# Substitutions in a minibinder against a Eubacteriales RNA pseudouridylate synthase

The target is an RNA pseudouridylate synthase from Eubacteriales, possibly a single domain of it.

Target sequence: MNLLYEDKDILVVEKPAGIPVETSRIGSKDMVSLLRNHLAETVKNPQDGIPYLGMIHRLDQPVQGVMVFAKNPKAAASLSKEIAQNEMKKTYLAVVEGKAKEAETLTDFLLKDGRTNTSRKVPKGTKGAKEARLSYECLKILETPDPGQPVLSLVRIHLFTGRHHQIRVQMASAGLPLYGDRKYNPVSAGPTLALCAFELTFRHPSTRKSMTFSCQPAGEIFRRF

Starting binder: SDEEHFRAVAKKSGYFTEKKIRNILAAARREGGTHRARVRVLRRVLKARDIPERFFDPYLSRR

In silico complex, binder last:
């Protein structure tokens, strides 16, 4: 866990790939436990318990990236309101299989299947479906990949909605499945999902100043660009 | 009851949600449902997550 920023109201961290934000599994680590241990370092009397930690948003277990947590309920309410009003700016970097267009906006309707923990693109008007919207721009293309491998594109993605597996489903449905995506690109040679929550912008809960935090994508495939 | 005491201590610690407390208690019931089983399961969770035992002393120190 890499701590990027902390004050009395918020914690900003880089979540490594492979660790869930929160899990019900008894014998497993999660980000919430690690952050609570961090807060525990300041506790003088254990009978008082650890300070408040509010979860604002999630990243999928295989996704590396920047996250913000609240250290009090007022900060949690403020940050949650920004998410509800689509004011928290989320930028991702991804490697997709195929030759991406220079830029494109994707608007789809997604339906979550809780039984399989997957999502799929469905027709507009399908019961329970939710609108999903993102835009991407192509940063670089590897047109001469290893023999037998698909063309790879590095894309920067801006989310306008936050639906379950949104980037993974929408990009796959557009013919640009993510490198290393076990669920939506099972034939990929990639060992890990090439998706990074690269940059997060939001207003500080108290000062209202705009803050931006970023990380470098760690996946080996990103270094080829 | 002992389960009620466990629940109060675990909730006060701030480390566990209601759902996680129920899961720990369910695992302890499968291991015998005694105070000793609850201590064993709790310590397993604490070790796996590097959680300090001191936040659970009111329960762990009872016999």
């Amino acid at each position: 866990m890499n701590l990027l920023y902390e004050d009395k109201d918020i914690l900003v961290v880089e979540k490594p790939a492979g660790i869930p934000v929160e899990t019900s599994r008894i014998g497993s680590k999660d980000m919430v436990s690690l952050l609570r241990n961090h807060l525990a370092e300041t506790v003088k009397n254990p009978q008082d318990g650890i300070p408040y930690l509010g979860m604002i948003h999630r990243l999928d277990q295989p996704v590396q990236g920047v996250m913000v947590f609240a250290k009090n309920p007022k900060a949690a309410a403020s940050l949650s309101k920004e998410i509800a009003q689509n004011e928290m700016k989320k930028t991702y970097l991804a490697v997709v299989e195929g030759k991406a267009k220079e830029a494109e906006t994707l608007t789809d309707f997604l339906l979550k299947d809780g039984r399989t923990n997957t999502s799929r693109k469905v027709p507009k008007g399908t019961k329970g479906a939710k609108e999903a919207r993102l835009s991407y721009e192509c940063l670089k293309i590897l047109e001469t990949p290893d023999p037998g491998q698909p063309v790879l594109s590095l894309v920067r993605i801006h989310l306008f909605t936050g639906r379950h597996h949104q980037i993974r489903v929408q990009m796959a449905s557009a013919g640009l499945p993510l490198y290393g995506d076990r669920k939506y690109n099972p034939v990929s040679a990639g060992p890990t999902l090439a998706l990074c929550a690269f940059e997060l912008t939001f207003r500080h809960p108290s000062t209202r100043k705009s803050m931006t935090f970023s990380c470098q994508p760690a996946g080996e495939i990103f270094r080829r660009f | 009851s002992d389960e009620e005491h466990f629940r109060a201590v675990a909730k006060k610690s701030g480390y566990f949600t209601e759902k996680k407390i129920r899961n720990i208690l369910a695992a302890a019931r499968r291991e015998g449902g005694t105070h000793r089983a609850r201590v064993r399961v709790l310590r397993r969770v604490l070790k796996a997550r590097d959680i300090p035992e001191r936040f659970f002393d009111p329960y762990l120190s009872r016999r």

All structures and effects described here come from computation, and none is measured by experiment.

## Helix 2 and the C-terminal region

Round 1 makes Lys20Arg in helix 2 and Ser61Ala in helix 4, and our model suggests that they do not appreciably affect recognition of the target. Lys20 forms a salt bridge with target Asp30 but lies near the like-charged target Arg36. Arginine exchanges both for a hydrogen bond to the backbone of target Ser24, perhaps an even trade. Position 61 makes no lasting contact either way. The starting design remains the running best.

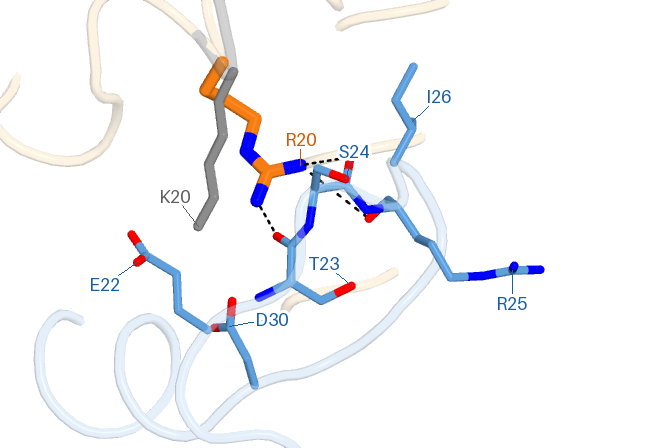
Lys20Arg near target Ser24 and Asp30, with the old side chain gray, the new one orange and target residues blue. Here and below, any dashes link polar atoms that lie close in one sampled model; the text counts only contacts that most of the models share.

Round 2 pairs Pro52Thr, in the loop before helix 4, with Pro58Tyr, within that helix. The predicted effect on binding is negligible. Both proline and threonine only graze target Asn37, and Tyr58 loses the faint contact of Pro58 with target Gln47. Neighboring contacts rearrange, but these positions appear peripheral, and neither substitution is kept.

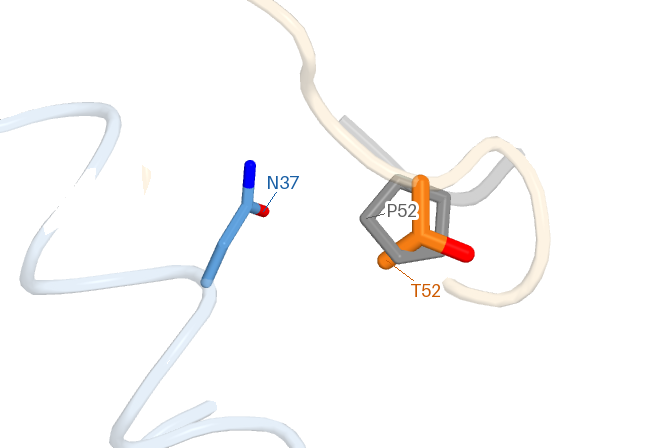
Pro52Thr beside target Asn37.

Should the round 3 substitutions, Ile24Val in helix 2 and Phe55Tyr in helix 4, be adopted, the target is expected to be held more weakly. Ile24 only brushes target Ile26, whereas Phe55 rests on a largely nonpolar patch of target Ala40, Val43, Pro46, Gly49 and Ile50. A hydroxyl may be hard to accommodate there, but the variant has no reliable pose in which to check this.

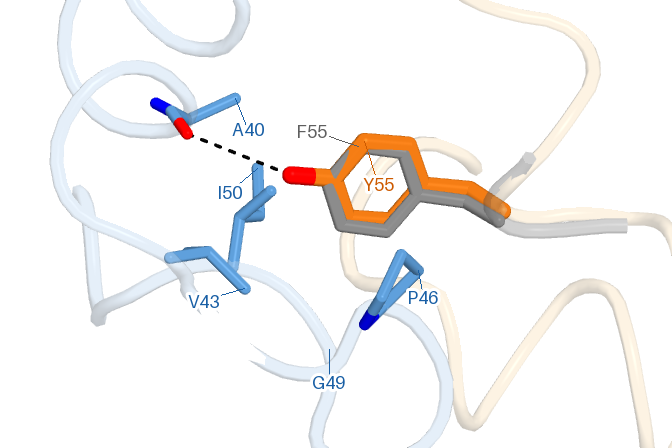
Phe55Tyr with target Ala40, Val43, Pro46, Gly49 and Ile50.

In round 4, the model suggests that Lys12Asp in helix 1 and Asp50Thr in the loop after helix 3 hinder recognition. No dependable pose emerges. Threonine cannot reproduce the salt bridge from Asp50 to target Lys29, and Asp12 could bring a negative charge near target Asp48, which Lys12 skims. Either may contribute.

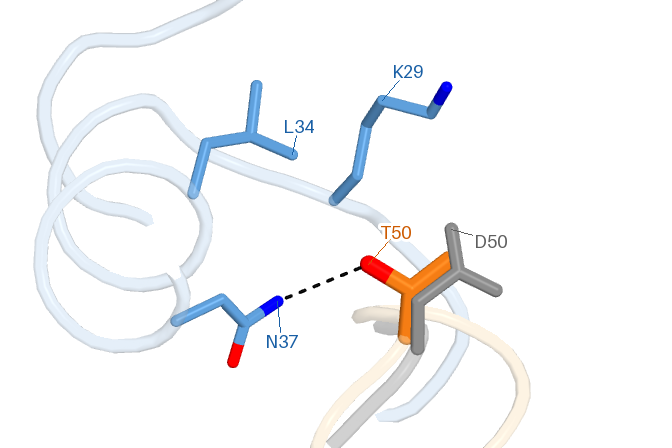
Asp50Thr with target Lys29, Leu34 and Asn37.

## The loop between helices 1 and 2

Round 5 combines the loop substitutions Tyr15Leu and Thr17Asn, and the prediction is strongly unfavorable. Tyr15 lies against target Arg36, Asn37 and Ile50, hydrogen bonding to Asn37 and, through its backbone, to Arg36. Thr17 has only marginal contact with target Glu22. Leucine may cover the surface less well than a flat ring, although the variant cannot be placed with confidence.

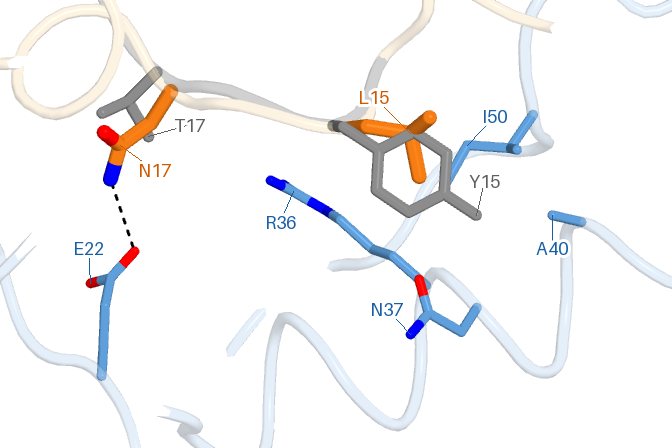
Tyr15Leu and Thr17Asn with target Glu22, Arg36, Asn37 and Ile50.

With Tyr15Phe and Lys20Gln, in round 6, the target is predicted to be held much more tightly. Phe15 gives up the hydrogen bond to target Asn37 but preserves the other contacts and adds target Ala40, consistent with a site that prefers a nonpolar ring. Gln20 sheds both the salt bridge to target Asp30 and the likely repulsion from Arg36. It instead hydrogen bonds to the backbone of target Thr23 and lies against Ser24 and Ile26. The contributions cannot be separated, and both substitutions enter the running best.

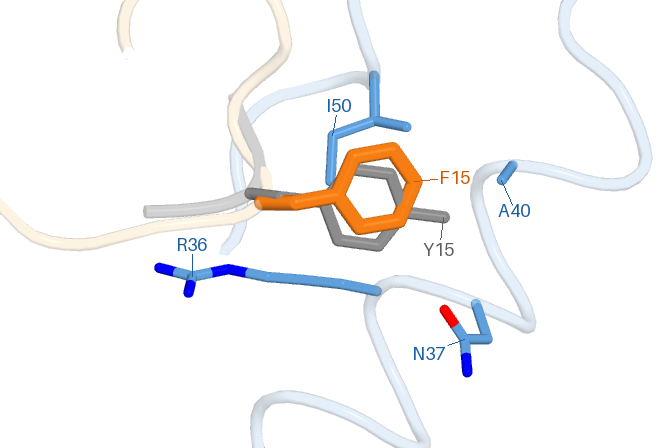
Tyr15Phe with target Arg36, Asn37, Ala40 and Ile50.

Our model suggests that the loop substitutions of round 7, Thr17Ser and Pro52Asp, enhance recognition. Ser17 skirts target Arg36 as well as Glu22, and Asp52 has no persistent contact. Elsewhere, binder Arg49 regains contact with target Ser33, while several other interactions lapse. The contacts do not explain the gain. Both substitutions are carried forward.

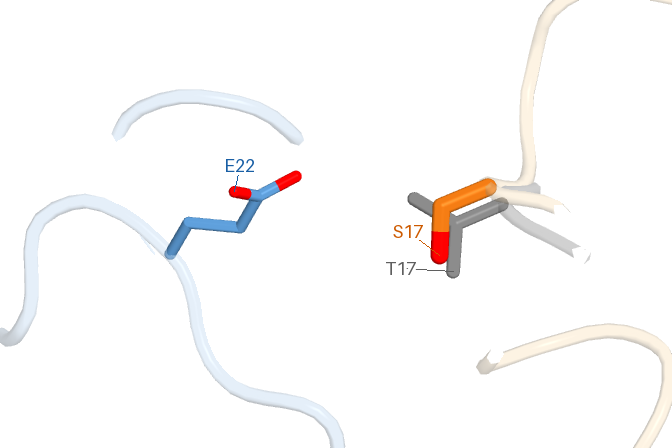
Thr17Ser beside target Glu22.

## The faces of helices 2 to 4

For Asn23Arg in helix 2 and His35Arg in helix 3, round 8 predicts essentially no effect. Asn23 hydrogen bonds to the backbone of target Ser24, and the longer arginine both hydrogen bonds to that serine and rests against it. Position 35 stays clear of the target. The running best is unchanged.

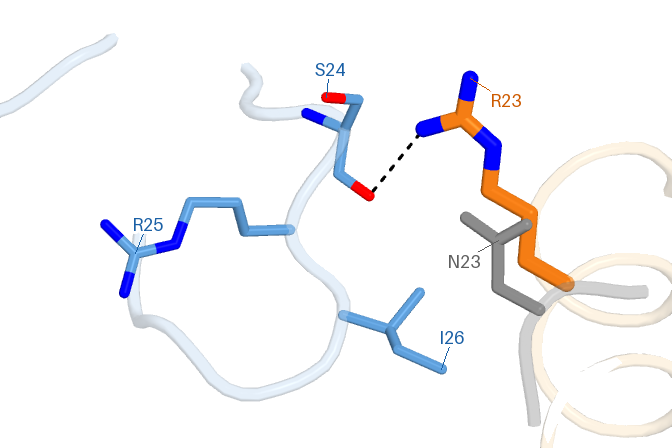
Asn23Arg with target Ser24, Arg25 and Ile26.

Should Gln20Tyr and Phe55Leu be adopted, as in round 9, the modelled hold on the target becomes much weaker. Tyr20 contacts target Ser24 and Ile26 but lacks the glutamine's hydrogen bond to the Thr23 backbone. Leu55 retains only target Pro46 from the patch that phenylalanine covers, and binder Phe15 loses target Ala40. The smaller side chain plausibly leaves this shared surface underfilled.

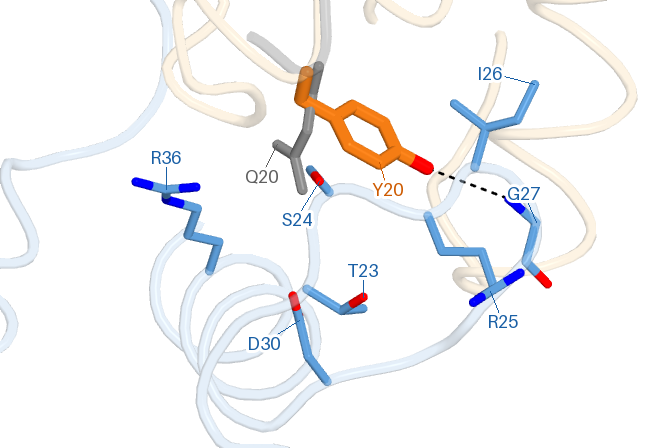
Gln20Tyr with target Thr23, Ser24, Ile26, Asp30 and Arg36.

In round 10, Lys19Thr in helix 2 and Ala48Glu in helix 3 are predicted to hinder recognition. Lys19 leans on target Ser24, which the shorter threonine scarcely reaches. Ala48 fits against target Gly27, whereas glutamate only grazes Gly27 and Lys29 and forms no salt bridge. Close approach to the glycine may call for a small side chain.

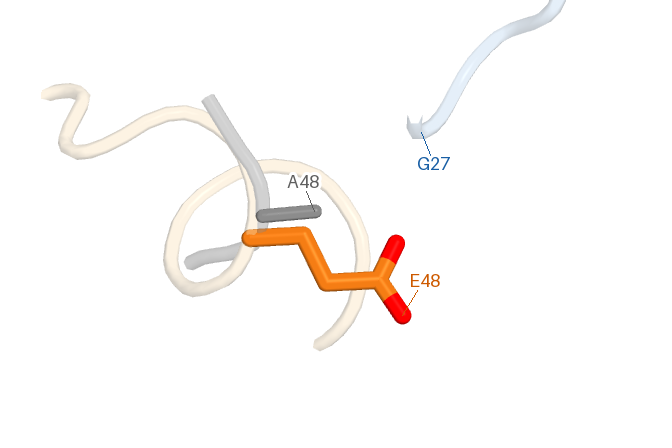
Ala48Glu beside target Gly27.

Round 11 brings together Ile24Val and Asp50Met, with an unfavorable computed result. Val24 preserves the contact that Ile24 now makes with target Ile26. Methionine, however, forfeits the salt bridge to target Lys29, and binder Ala48 and Arg49 lose their packing on target Gly27 and Ser33. Together with round 4, this suggests that the negative charge at position 50 is useful.

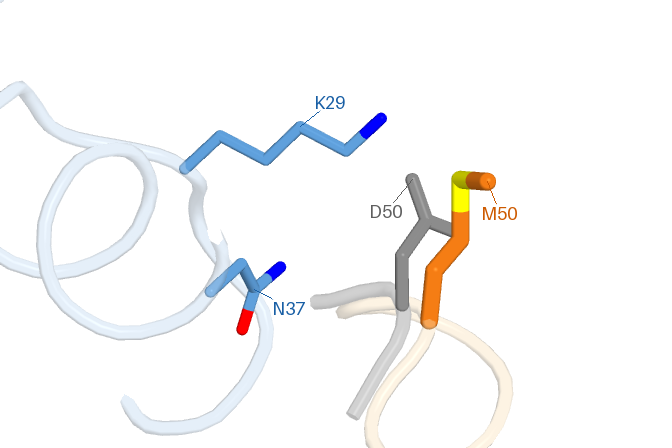
Asp50Met with target Lys29 and Asn37.

## Helix 1, its adjoining loop and neighboring helices

With Phe15Glu and Phe55Ala, in round 12, the target is expected to be held far more weakly. Neither new residue keeps a stable contact, and the binder adopts a different pose. Both original rings cover target Ala40 and Ile50, so replacing them with a charged group and a methyl probably removes the hydrophobic anchor.

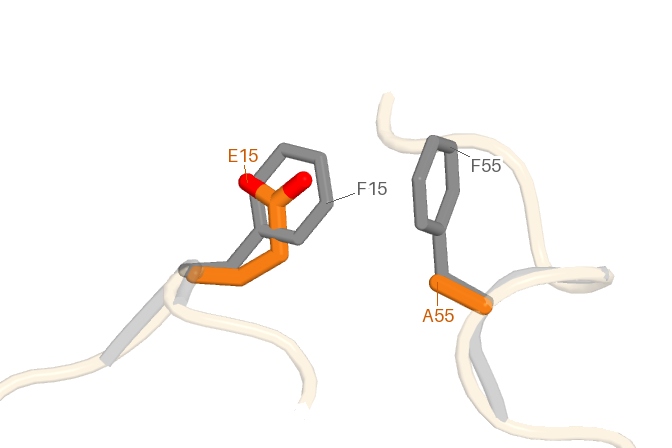
Phe55Ala and Phe15Glu, with the old binder laid onto the new pose and no target residue close enough to be drawn.

The model suggests that Phe15Asp with Ile24Val, in round 13, severely hinders recognition. No credible pose is found. Since Val24 maintains its contact in round 11, aspartate is the likelier cause. Although target Arg36 is nearby, a short carboxylate is ill suited to covering target Ala40 and Ile50.

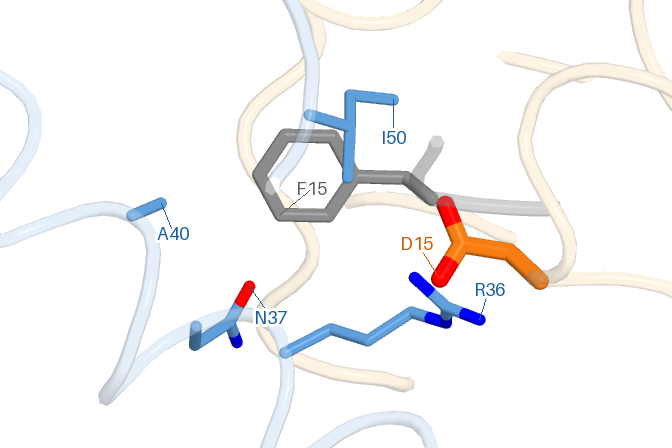
Phe15Asp with target Arg36, Asn37, Ala40 and Ile50.

Round 14 makes Ser13Gln in helix 1 and the reversion Phe15Tyr, and the prediction is unfavorable. Gln13 preserves the serine's main-chain hydrogen bond with target Ile50. Tyr15 still meets target Arg36 and Ile50 but no longer packs against Asn37 or Ala40. This agrees with round 6 in suggesting a preference for phenylalanine, though neither round isolates it.

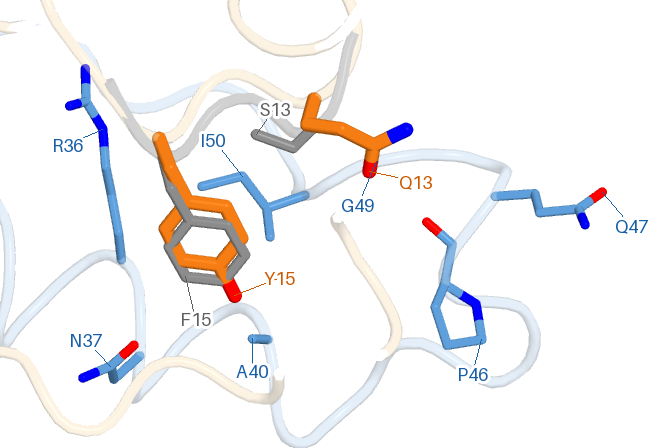
Phe15Tyr and Ser13Gln with target Arg36, Asn37, Ala40, Gly49 and Ile50.

Should Ala10Leu in helix 1 and Asn23Arg be adopted, as in round 15, the target is predicted to be held more tightly. Arg23 engages target Ser24 as in round 8 and now also reaches Ile26. Binder Asp50 and Arg54 recover hydrogen bonds to target Asn37 and Ala40, respectively. Position 10 has no sustained target contact before or after, so any effect of leucine is presumably indirect. Because Asn23Arg brings no gain alongside His35Arg, the credit belongs to the present pair, which joins the running best.

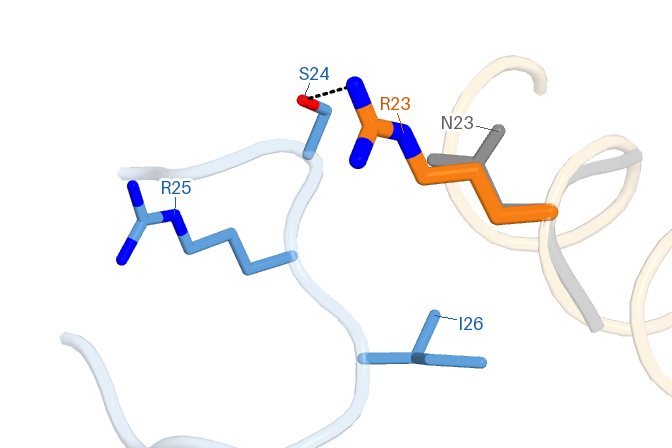
Asn23Arg with target Ser24, Arg25 and Ile26.

In round 16, our model suggests that Ser13Ile and Gly14Val, where helix 1 meets the loop, greatly hinder recognition. Ile13 contacts target Gly49 but loses the main-chain hydrogen bond with Ile50, while Val14 keeps the glycine's backbone bond to target Arg36. Adjacent β-branched residues may distort this turn, particularly if it needs a conformation accessible mainly to glycine.

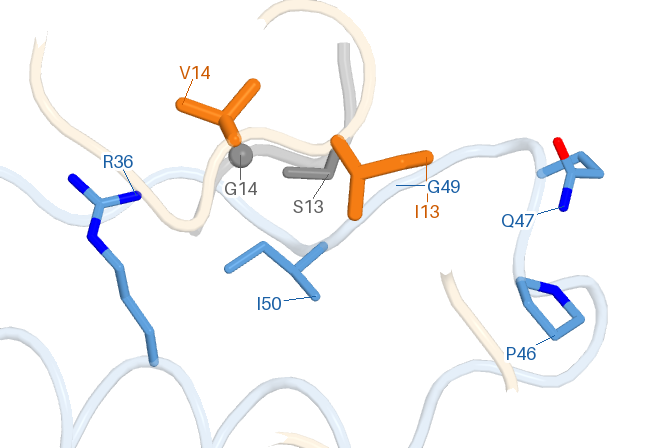
Ser13Ile and Gly14Val with target Arg36, Gly49 and Ile50.

For Phe15Arg and Phe55Tyr, in round 17, the computed result is strongly unfavorable. Arg15 hydrogen bonds to target Asn37 and still touches Ile50, but loses Ala40 and Arg36, whose charge may repel it. Tyr55 retains only target Pro46, and binder Ser13 loses its bond with target Ile50. Polar groups again seem poorly tolerated on this patch.

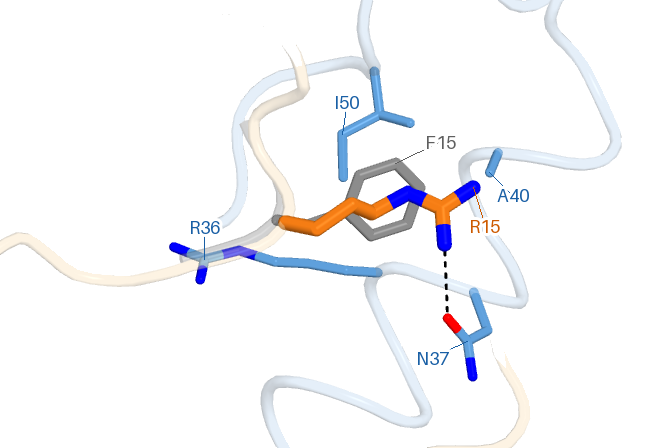
Phe15Arg with target Arg36, Asn37, Ala40 and Ile50.

## The interface as a whole

The best design overall is that of round 15, carrying Ala10Leu, Tyr15Phe, Thr17Ser, Lys20Gln, Asn23Arg and Pro52Asp. Its interface is confidently modelled, and it is predicted to bind far better than the starting design.

Final binder: SDEEHFRAVLKKSGFFSEKQIRRILAAARREGGTHRARVRVLRRVLKARDIDERFFDPYLSRR

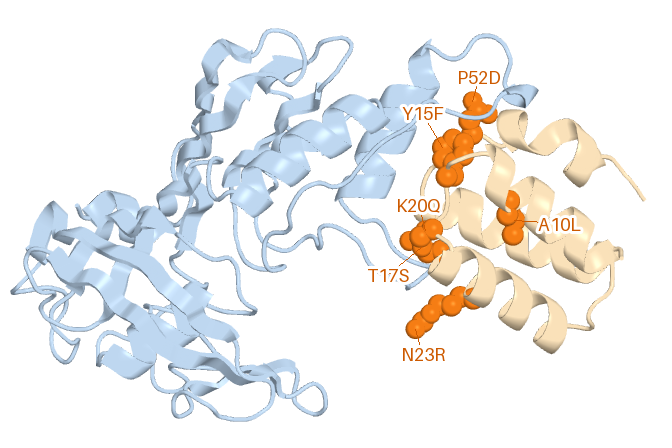
The final complex, with the target pale blue, the binder pale orange and side chains that differ from the start shown as orange spheres.

The predictions, all drawn from paired substitutions, favor phenylalanine at binder positions 15 and 55, covering the surface formed by target Arg36, Ala40, Val43, Pro46 and Ile50. Beside these rings, binder Ser13 and Gly14 supply main-chain hydrogen bonds to target Ile50 and Arg36, and Arg54 bonds to the backbone of target Ala40 and Val43.

Along the target loop from Thr23 to Asp30, the predictions favor long polar side chains that can pack or hydrogen bond: binder Lys19, Gln20 and Arg23. Aliphatic residues at binder positions 24 and 45 meet target Ile26, and a small Ala48 fits against Gly27. Binder Asp50 and Arg49 complement the charges of target Lys29 and Asp30, although Arg49 is never varied.

The predictions disfavor smaller, charged or hydroxyl-bearing replacements for the phenylalanines, β-branched residues at positions 13 and 14 together, glutamate at 48 alongside a shortened residue 19, and loss of the carboxylate at 50.